The binder, a nanobody, covers a surface of strands, helices and a connecting loop on a putative Se/S carrier protein-like domain-containing protein from Clostridia. All structures and outcomes here come from a prediction model, not from measurement, and real binding may differ.

Target sequence: MDVRMITVSSQTIAIKAQRMLRKNGIRCKIVRPSPRQTPHGCGFGLQVDVYSVAAAMDFLEAADIPFGDVVG

Starting nanobody: EVQLQASGGGFVQPGGSLRLSCAASGADIDDGDMGWFRQAPGKEREFVSAIMGPNPNLHYYADSVKGRFTISRDNSKNTVYLQMNSLRAEDTATYYCAWRSGDSDPITYDYWGQGTQVTVSS

Folding the sequences together gives this model.
Amino acid sequence: MDVRMITVSSQTIAIKAQRMLRKNGIRCKIVRPSPRQTPHGCGFGLQVDVYSVAAAMDFLEAADIPFGDVVG
Amino acid sequence: EVQLQASGGGFVQPGGSLRLSCAASGADIDDGDMGWFRQAPGKEREFVSAIMGPNPNLHYYADSVKGRFTISRDNSKNTVYLQMNSLRAEDTATYYCAWRSGDSDPITYDYWGQGTQVTVSS
Repeated sequence: MDVRMITVSSQTIAIKAQRMLRKNGIRCKIVRPSPRQTPHGCGFGLQVDVYSVAAAMDFLEAADIPFGDVVG
Repeated sequence: EVQLQASGGGFVQPGGSLRLSCAASGADIDDGDMGWFRQAPGKEREFVSAIMGPNPNLHYYADSVKGRFTISRDNSKNTVYLQMNSLRAEDTATYYCAWRSGDSDPITYDYWGQGTQVTVSS
């Protein structure tokens, strides 16, 4: 099964995002990106099923929750 | 114990239709997510479709099946269906249903049916 990671800049944002996505029926897991996945060596990720990435991004945008690149 | 029984497979001509069923016992299917996956011989298992239990408006399709397959759920029968129309030879595979409860490990489908064979051939 394929997953993707939506990057976010802080743990506070990751927790807010995970709570909002769960309420909307999207499964996600908070993870730390590897150094190769983030050139700056910091940040957090929201791991989601590959098929739910587009919906997850739509919910994050609607909630004004900032996110970075999708990696994976 | 959660058990899933997939059925409805068979032989069909290209352009034909089949409806797959996945009957669940041991859990209410609307408490979690139900997915359909398929595997052809010598290939990796691939995602086909999913319906999210807590938000039934969330349903997903692989690009290869969009417009041809429809997932639906009947909670009174604790059963998920996959209506497959306009079938093609490349749809030939064993189709598996899978369920996950929405526990704190959010990504893993925990329960799998034994599968039902779909063969599309002239």

Residues are numbered sequentially along each chain, not by an antibody scheme. Each trial modifies the template, the best design so far, and is compared with it.

## Trial 1

S101D and Y109G, both in CDR3, are expected to reduce affinity. Ser101 only grazes target Arg27, but Tyr109 rests on target Met1 and hydrogen-bonds to target Tyr51. Glycine can do neither, which may be why the model cannot place the variant reliably.

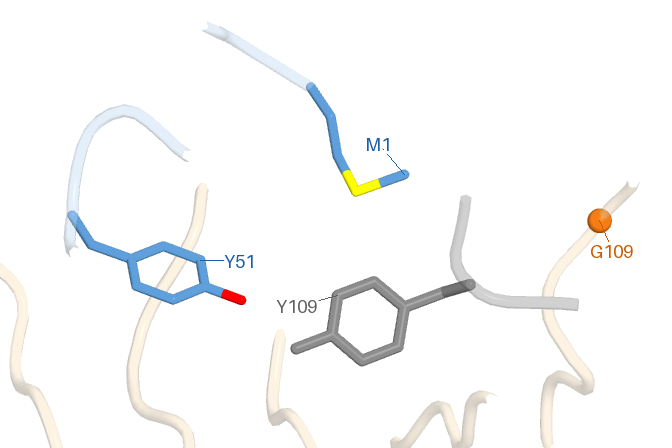
Y109G overlaid on the template's pose near target Met1 and Tyr51, with the old side chain gray, the new one orange and target residues blue. Here and below, any dashes link polar atoms that lie close in one sampled model; the text goes by what most predictions agree on, which may be fewer bonds.

## Trial 2

With R100S and S104P in CDR3, predicted binding is reduced. Arg100 lies against the like-charged target Arg27, forms a salt bridge with target Asp49 and hydrogen-bonds to target Tyr51; Ser104 has no lasting contact. The variant's pose is uncertain, plausibly because serine lacks arginine's reach and charge.

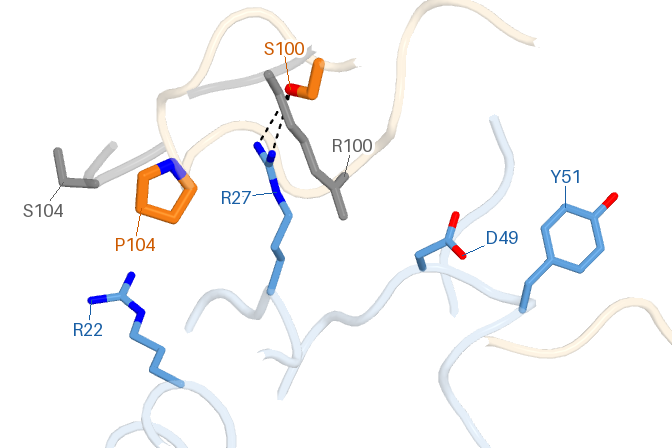
R100S and S104P with target Arg22, Arg27, Asp49 and Tyr51.

## Trial 3

The CDR3 pair R100Q and G102R is inferior by the score, with no dependable pose. Glutamine cannot keep the salt bridge to target Asp49, and the new Arg102 brings positive charge near target Arg27, which Gly102 brushes. Either could be responsible.

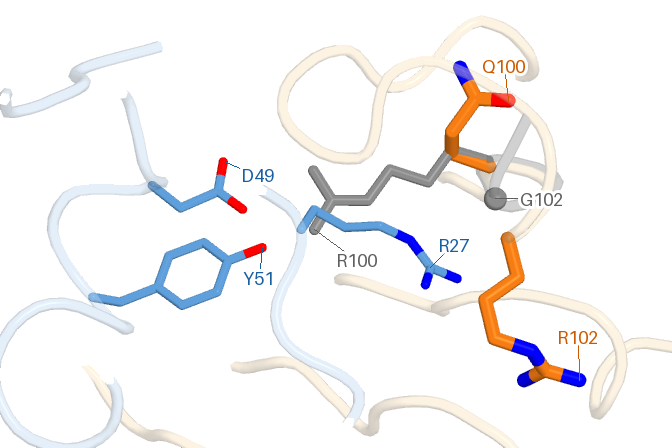
R100Q and G102R overlaid on the template's pose, with target Arg27, Asp49 and Tyr51.

## Trial 4

For S104D and I107F in CDR3, predicted binding is improved. Ile107 sits against target Val3, Arg27, Gln47 and Val48; Phe107 keeps these and also reaches Cys28 and Lys29. Position 104 makes no stable contact before or after, while the binder's Arg100 and Pro106 stop packing against target Arg27. The broader ring probably fills this patch better, though it is not tested alone. Both substitutions enter the template.

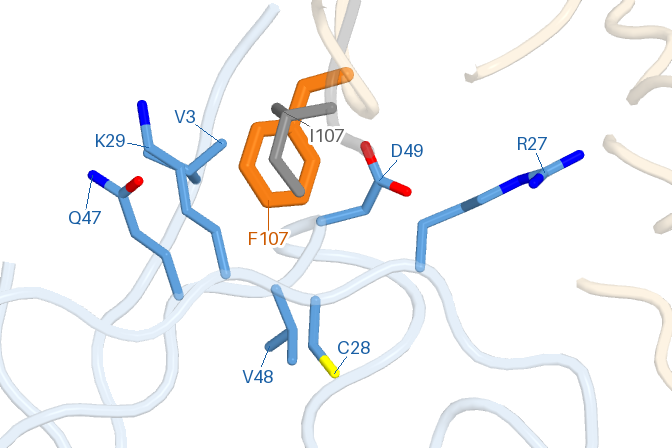
I107F among target Val3, Arg27, Cys28, Lys29, Gln47, Val48 and Asp49.

## Trial 5

G32R in CDR1 and T108S in CDR3 have a strongly negative predicted effect. Gly32 only skims target Arg27, as Thr108 does target Met1. The variant cannot be placed with confidence, and these slight contacts do not explain why, although Arg32 might repel Arg27.

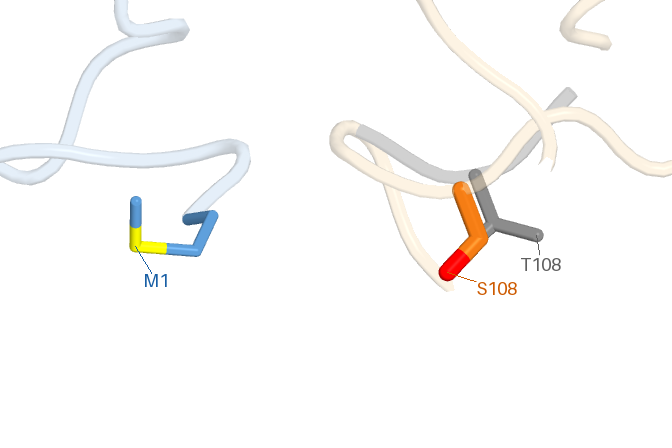
T108S beside target Met1.

## Trial 6

Combining P54I in CDR2 with F107P and T108P in CDR3 is expected to reduce affinity. Ile54 settles on target Gly25, which Pro54 only brushes, and the binder's Asp103 and Asp104 gain a backbone hydrogen bond to target Arg27 and a salt bridge to target Arg22, respectively. However, Pro107 merely grazes Arg27, and Pro108 loses threonine's faint contact with target Met1. Losing the broad packing of Phe107 likely outweighs the gains.

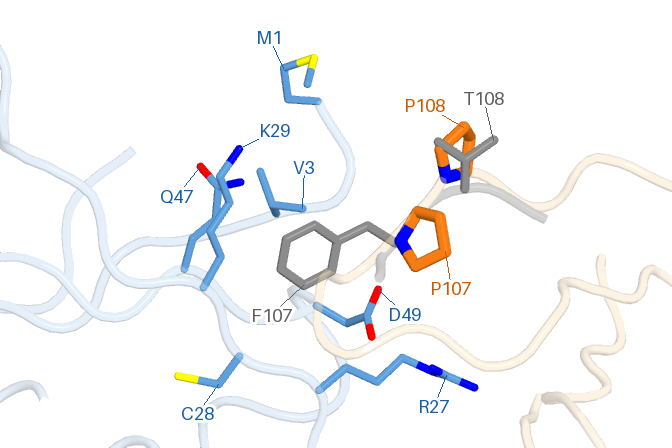
F107P and T108P with target Met1, Val3, Arg27, Cys28, Lys29, Gln47 and Asp49.

## Trial 7

With T108N and Y109I in CDR3, predicted binding is greatly reduced and the pose is unreliable. Thr108 contributes little contact, so the likelier cause is that isoleucine, though hydrophobic, cannot reproduce Tyr109's hydrogen bond to target Tyr51.

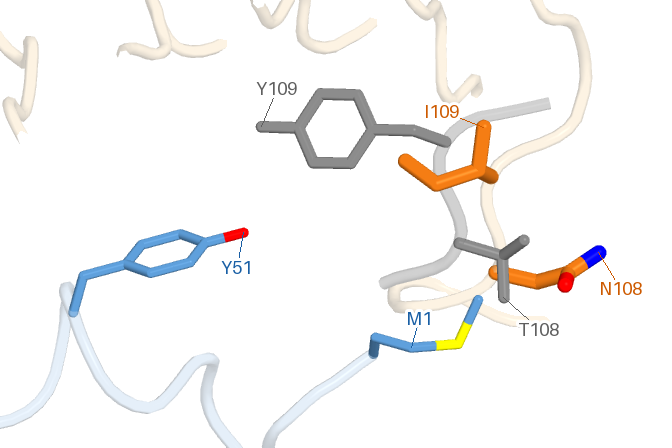
T108N and Y109I near target Met1 and Tyr51.

## Trial 8

G102H and Y109S in CDR3 are far inferior by the score, leaving the placement in doubt. Serine keeps a hydroxyl but is probably too short to replace Tyr109 against target Met1 and Tyr51. Histidine also adds bulk near target Arg27.

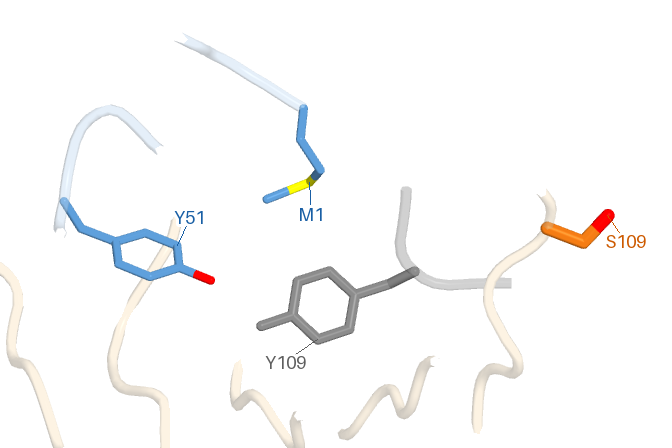
Y109S overlaid on the template's pose, with target Met1 and Tyr51.

## Trial 9

L58I in CDR2 and P106A in CDR3 leave predicted binding essentially unchanged. Residue 58 shifts from target Gly25 to Asn24. Ala106 makes a backbone hydrogen bond to target Arg27, which Pro106 only grazes, and the binder's Arg100 and Asp104 also gain contacts with Arg27. Meanwhile, binder Asn55 loses its hydrogen bond to the backbone of target Asn24, and Phe107 leaves target Cys28. Gains and losses appear to cancel, and the template stays as it is.

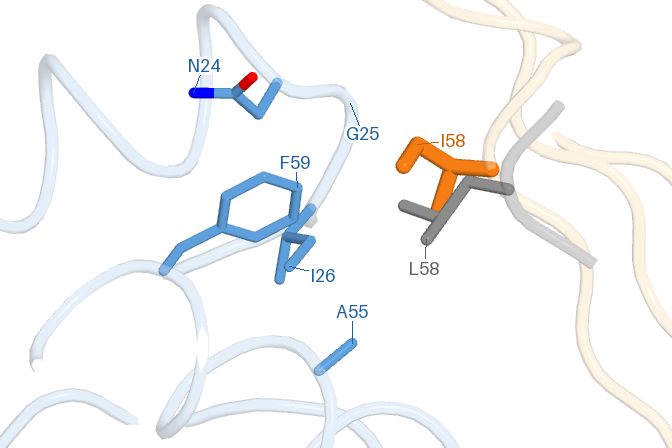
L58I with target Asn24, Gly25, Ile26, Ala55 and Phe59.

## Trial 10

The predicted effect of D33N in CDR1 and F107L in CDR3 is strongly negative, and no trustworthy pose emerges. Asparagine gives up Asp33's salt bridge to target Arg27, while leucine offers the neighboring target strands less surface than Phe107. The two costs cannot be separated.

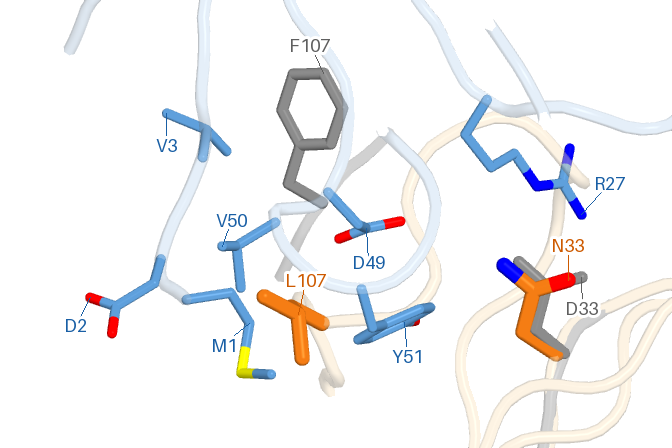
D33N and F107L overlaid on the template's pose, with target residues including Val3, Arg27 and Asp49.

## Trial 11

D31W in CDR1 and N55D in CDR2 are expected to reduce affinity sharply. Asp31 lies just within reach of target Arg27, and Asn55 hydrogen-bonds to the backbone of target Asn24. Tryptophan adds bulk and removes a negative charge, and aspartate lacks asparagine's donor group. With the pose unresolved, either explanation is tentative.

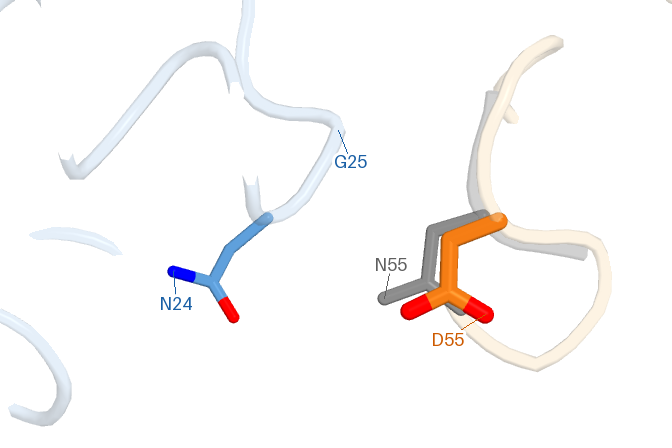
N55D beside target Asn24 and Gly25.

## Trial 12

Together, L58I in CDR2 and S101D and G102Y in CDR3 are far inferior by the score, with no reliable placement. In the template, Leu58 rests on target Gly25, Ser101 makes a backbone hydrogen bond to target Arg27, and Gly102 brushes Arg27. L58I is part of the neutral pair in trial 9, so crowding of the loop by tyrosine is a plausible cause.

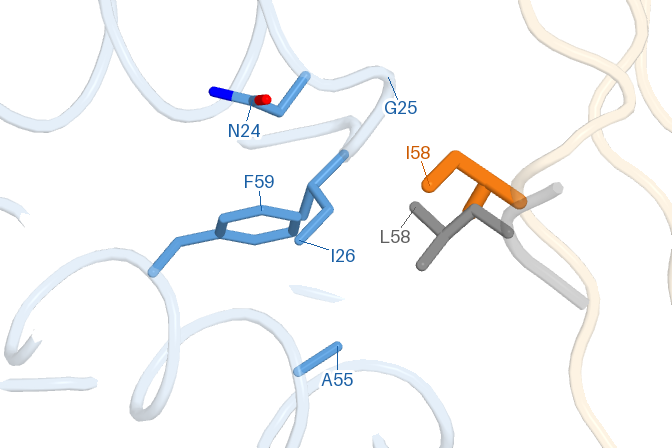
L58I near target Asn24, Gly25, Ile26, Ala55 and Phe59.

## Trial 13

Predicted binding is greatly reduced by L58F in CDR2 with Y109A in CDR3, and the pose is doubtful. Phenylalanine may fit poorly where Leu58 meets target Gly25, and alanine removes the ring and hydroxyl with which Tyr109 engages target Met1 and Tyr51.

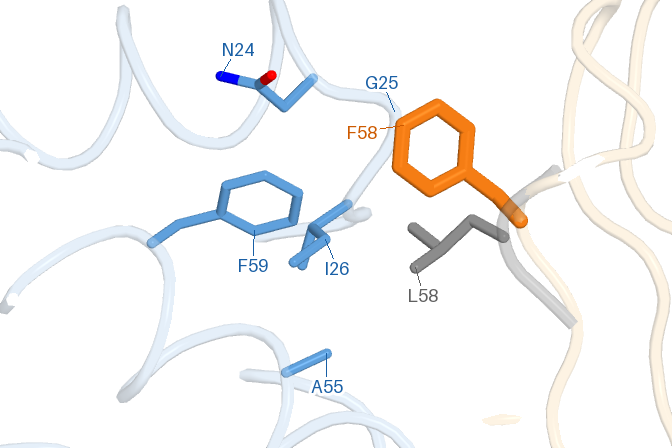
L58F overlaid on the template's pose, with target Asn24, Gly25, Ile26, Ala55 and Phe59.

## Trial 14

P54I in CDR2 and R100G in CDR3 have a large negative predicted effect, with no convincing pose. Pro54 only skims target Gly25 and Arg27, and P54I is compatible with a defined interface in trial 6. That points toward the loss of Arg100's bonds to target Asp49 and Tyr51.

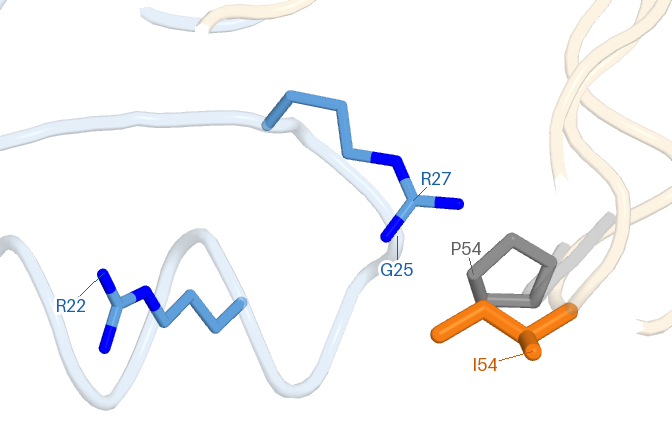
P54I overlaid on the template's pose, with target Arg22, Gly25 and Arg27.

## Trial 15

D28T in CDR1 and P106N in CDR3 are expected to enhance affinity greatly. Position 28 makes no lasting contact in either form. Asn106, unlike Pro106, forms a backbone hydrogen bond to target Arg27. The binder's Asp103 gains one too, Arg100 again lies against Arg27, and Asp104 meets target Arg22.

Replacing proline frees a backbone NH and may let the loop settle. Yet Ala106 also bonds to Arg27 in trial 9 without a net gain, so asparagine itself or the accompanying substitutions may matter. Both substitutions join the template.

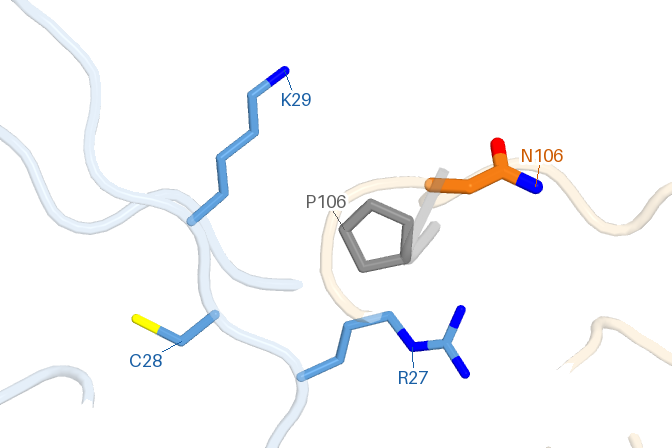
P106N with target Arg27, Cys28 and Lys29.

## Trial 16

With R100W and D105E in CDR3, predicted binding is much reduced and the placement is uncertain. Tryptophan cannot replace Arg100's salt bridge to target Asp49. Glutamate keeps the charge of Asp105, but its extra length may disturb the salt bridge to target Arg22.

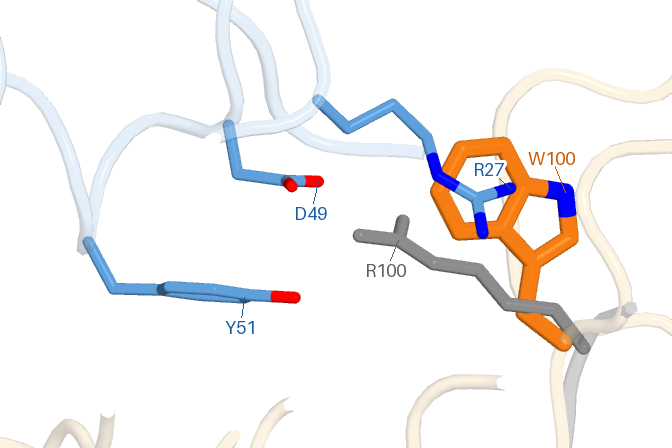
R100W overlaid on the template's pose, with target Arg27, Asp49 and Tyr51.

## Trial 17

P56S in CDR2 with S101D and G102D in CDR3 is superior by the score. Ser56 just reaches target Gly25, whereas Pro56 has no stable contact. Asp101 keeps serine's backbone hydrogen bond to target Arg27, and Asp102 grazes Arg27 as glycine does. The binder's Asn55, Tyr60 and Phe107 lose contacts with target Asn24, Ala55 and Met1, respectively.

These contacts do not explain the gain, but added negative charge may suit the basic surface around Arg27. The result also suggests that S101D alone does not account for trials 1 and 12. All three substitutions are carried forward.

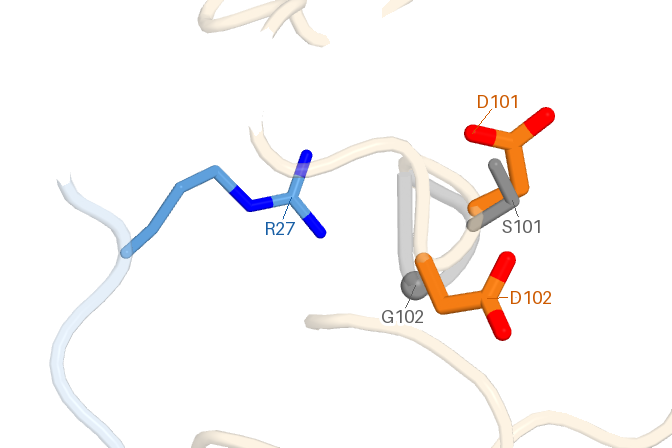
S101D and G102D beside target Arg27.

## Trial 18

R100K and D103Y in CDR3 are expected to reduce affinity substantially, and the model finds no reliable pose. Lysine keeps the charge but may not engage target Asp49 and Tyr51 together as arginine's guanidinium group does. Tyrosine replaces an acidic residue that makes a backbone hydrogen bond to target Arg27, so it may share the cost.

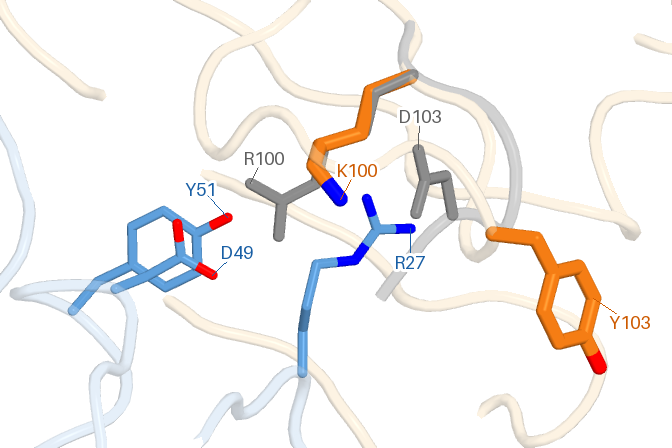
R100K and D103Y overlaid on the template's pose, with target Arg27, Asp49 and Tyr51.

## The resulting design

The best design comes from trial 17 and carries D28T, P56S, S101D, G102D, S104D, P106N and I107F. Its predicted binding is much improved over the start, and its interface is modelled with confidence.

Final sequence: EVQLQASGGGFVQPGGSLRLSCAASGATIDDGDMGWFRQAPGKEREFVSAIMGPNSNLHYYADSVKGRFTISRDNSKNTVYLQMNSLRAEDTATYYCAWRDDDDDNFTYDYWGQGTQVTVSS

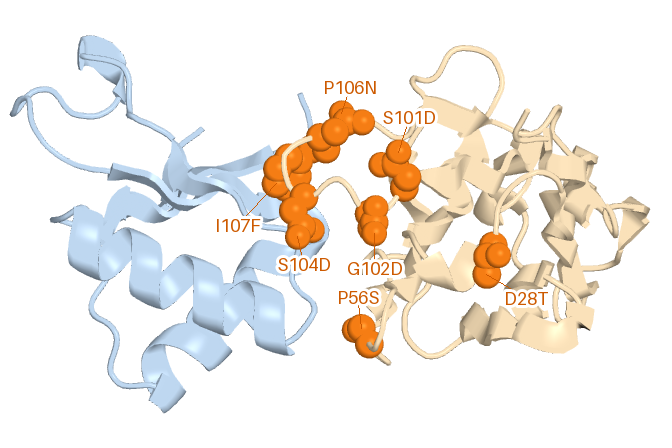
The final complex, with the target pale blue, the binder pale orange and side chains that differ from the start as orange spheres.

## What the target wants

The predictions favor an acidic CDR3 around target Arg27 and Arg22. The binder's Asp104 forms salt bridges with both, Asp105 with Arg22, and Asp33 of CDR1 with Arg27. Positions 101, 103 and 106 add backbone hydrogen bonds to Arg27, with asparagine favored over proline at 106.

Binder position 107 appears to want a broad aromatic ring: phenylalanine covers target Val3, Arg27 to Lys29, and Gln47 to Asp49. Arg100 pairs with target Asp49 and, like Tyr109, hydrogen-bonds to target Tyr51. The binder's Phe47, Ala50, Met52 and Tyr60 also surround Tyr51, though none is varied here.

The predictions disfavor replacing Arg100, even with lysine, replacing Tyr109, shrinking Phe107, or putting bulky or basic side chains at binder positions 31, 32 and 102 near target Arg27. Since every trial combines substitutions, these preferences are inferences, best supported at positions 100 and 109, where varied replacements all accompany lower predicted binding.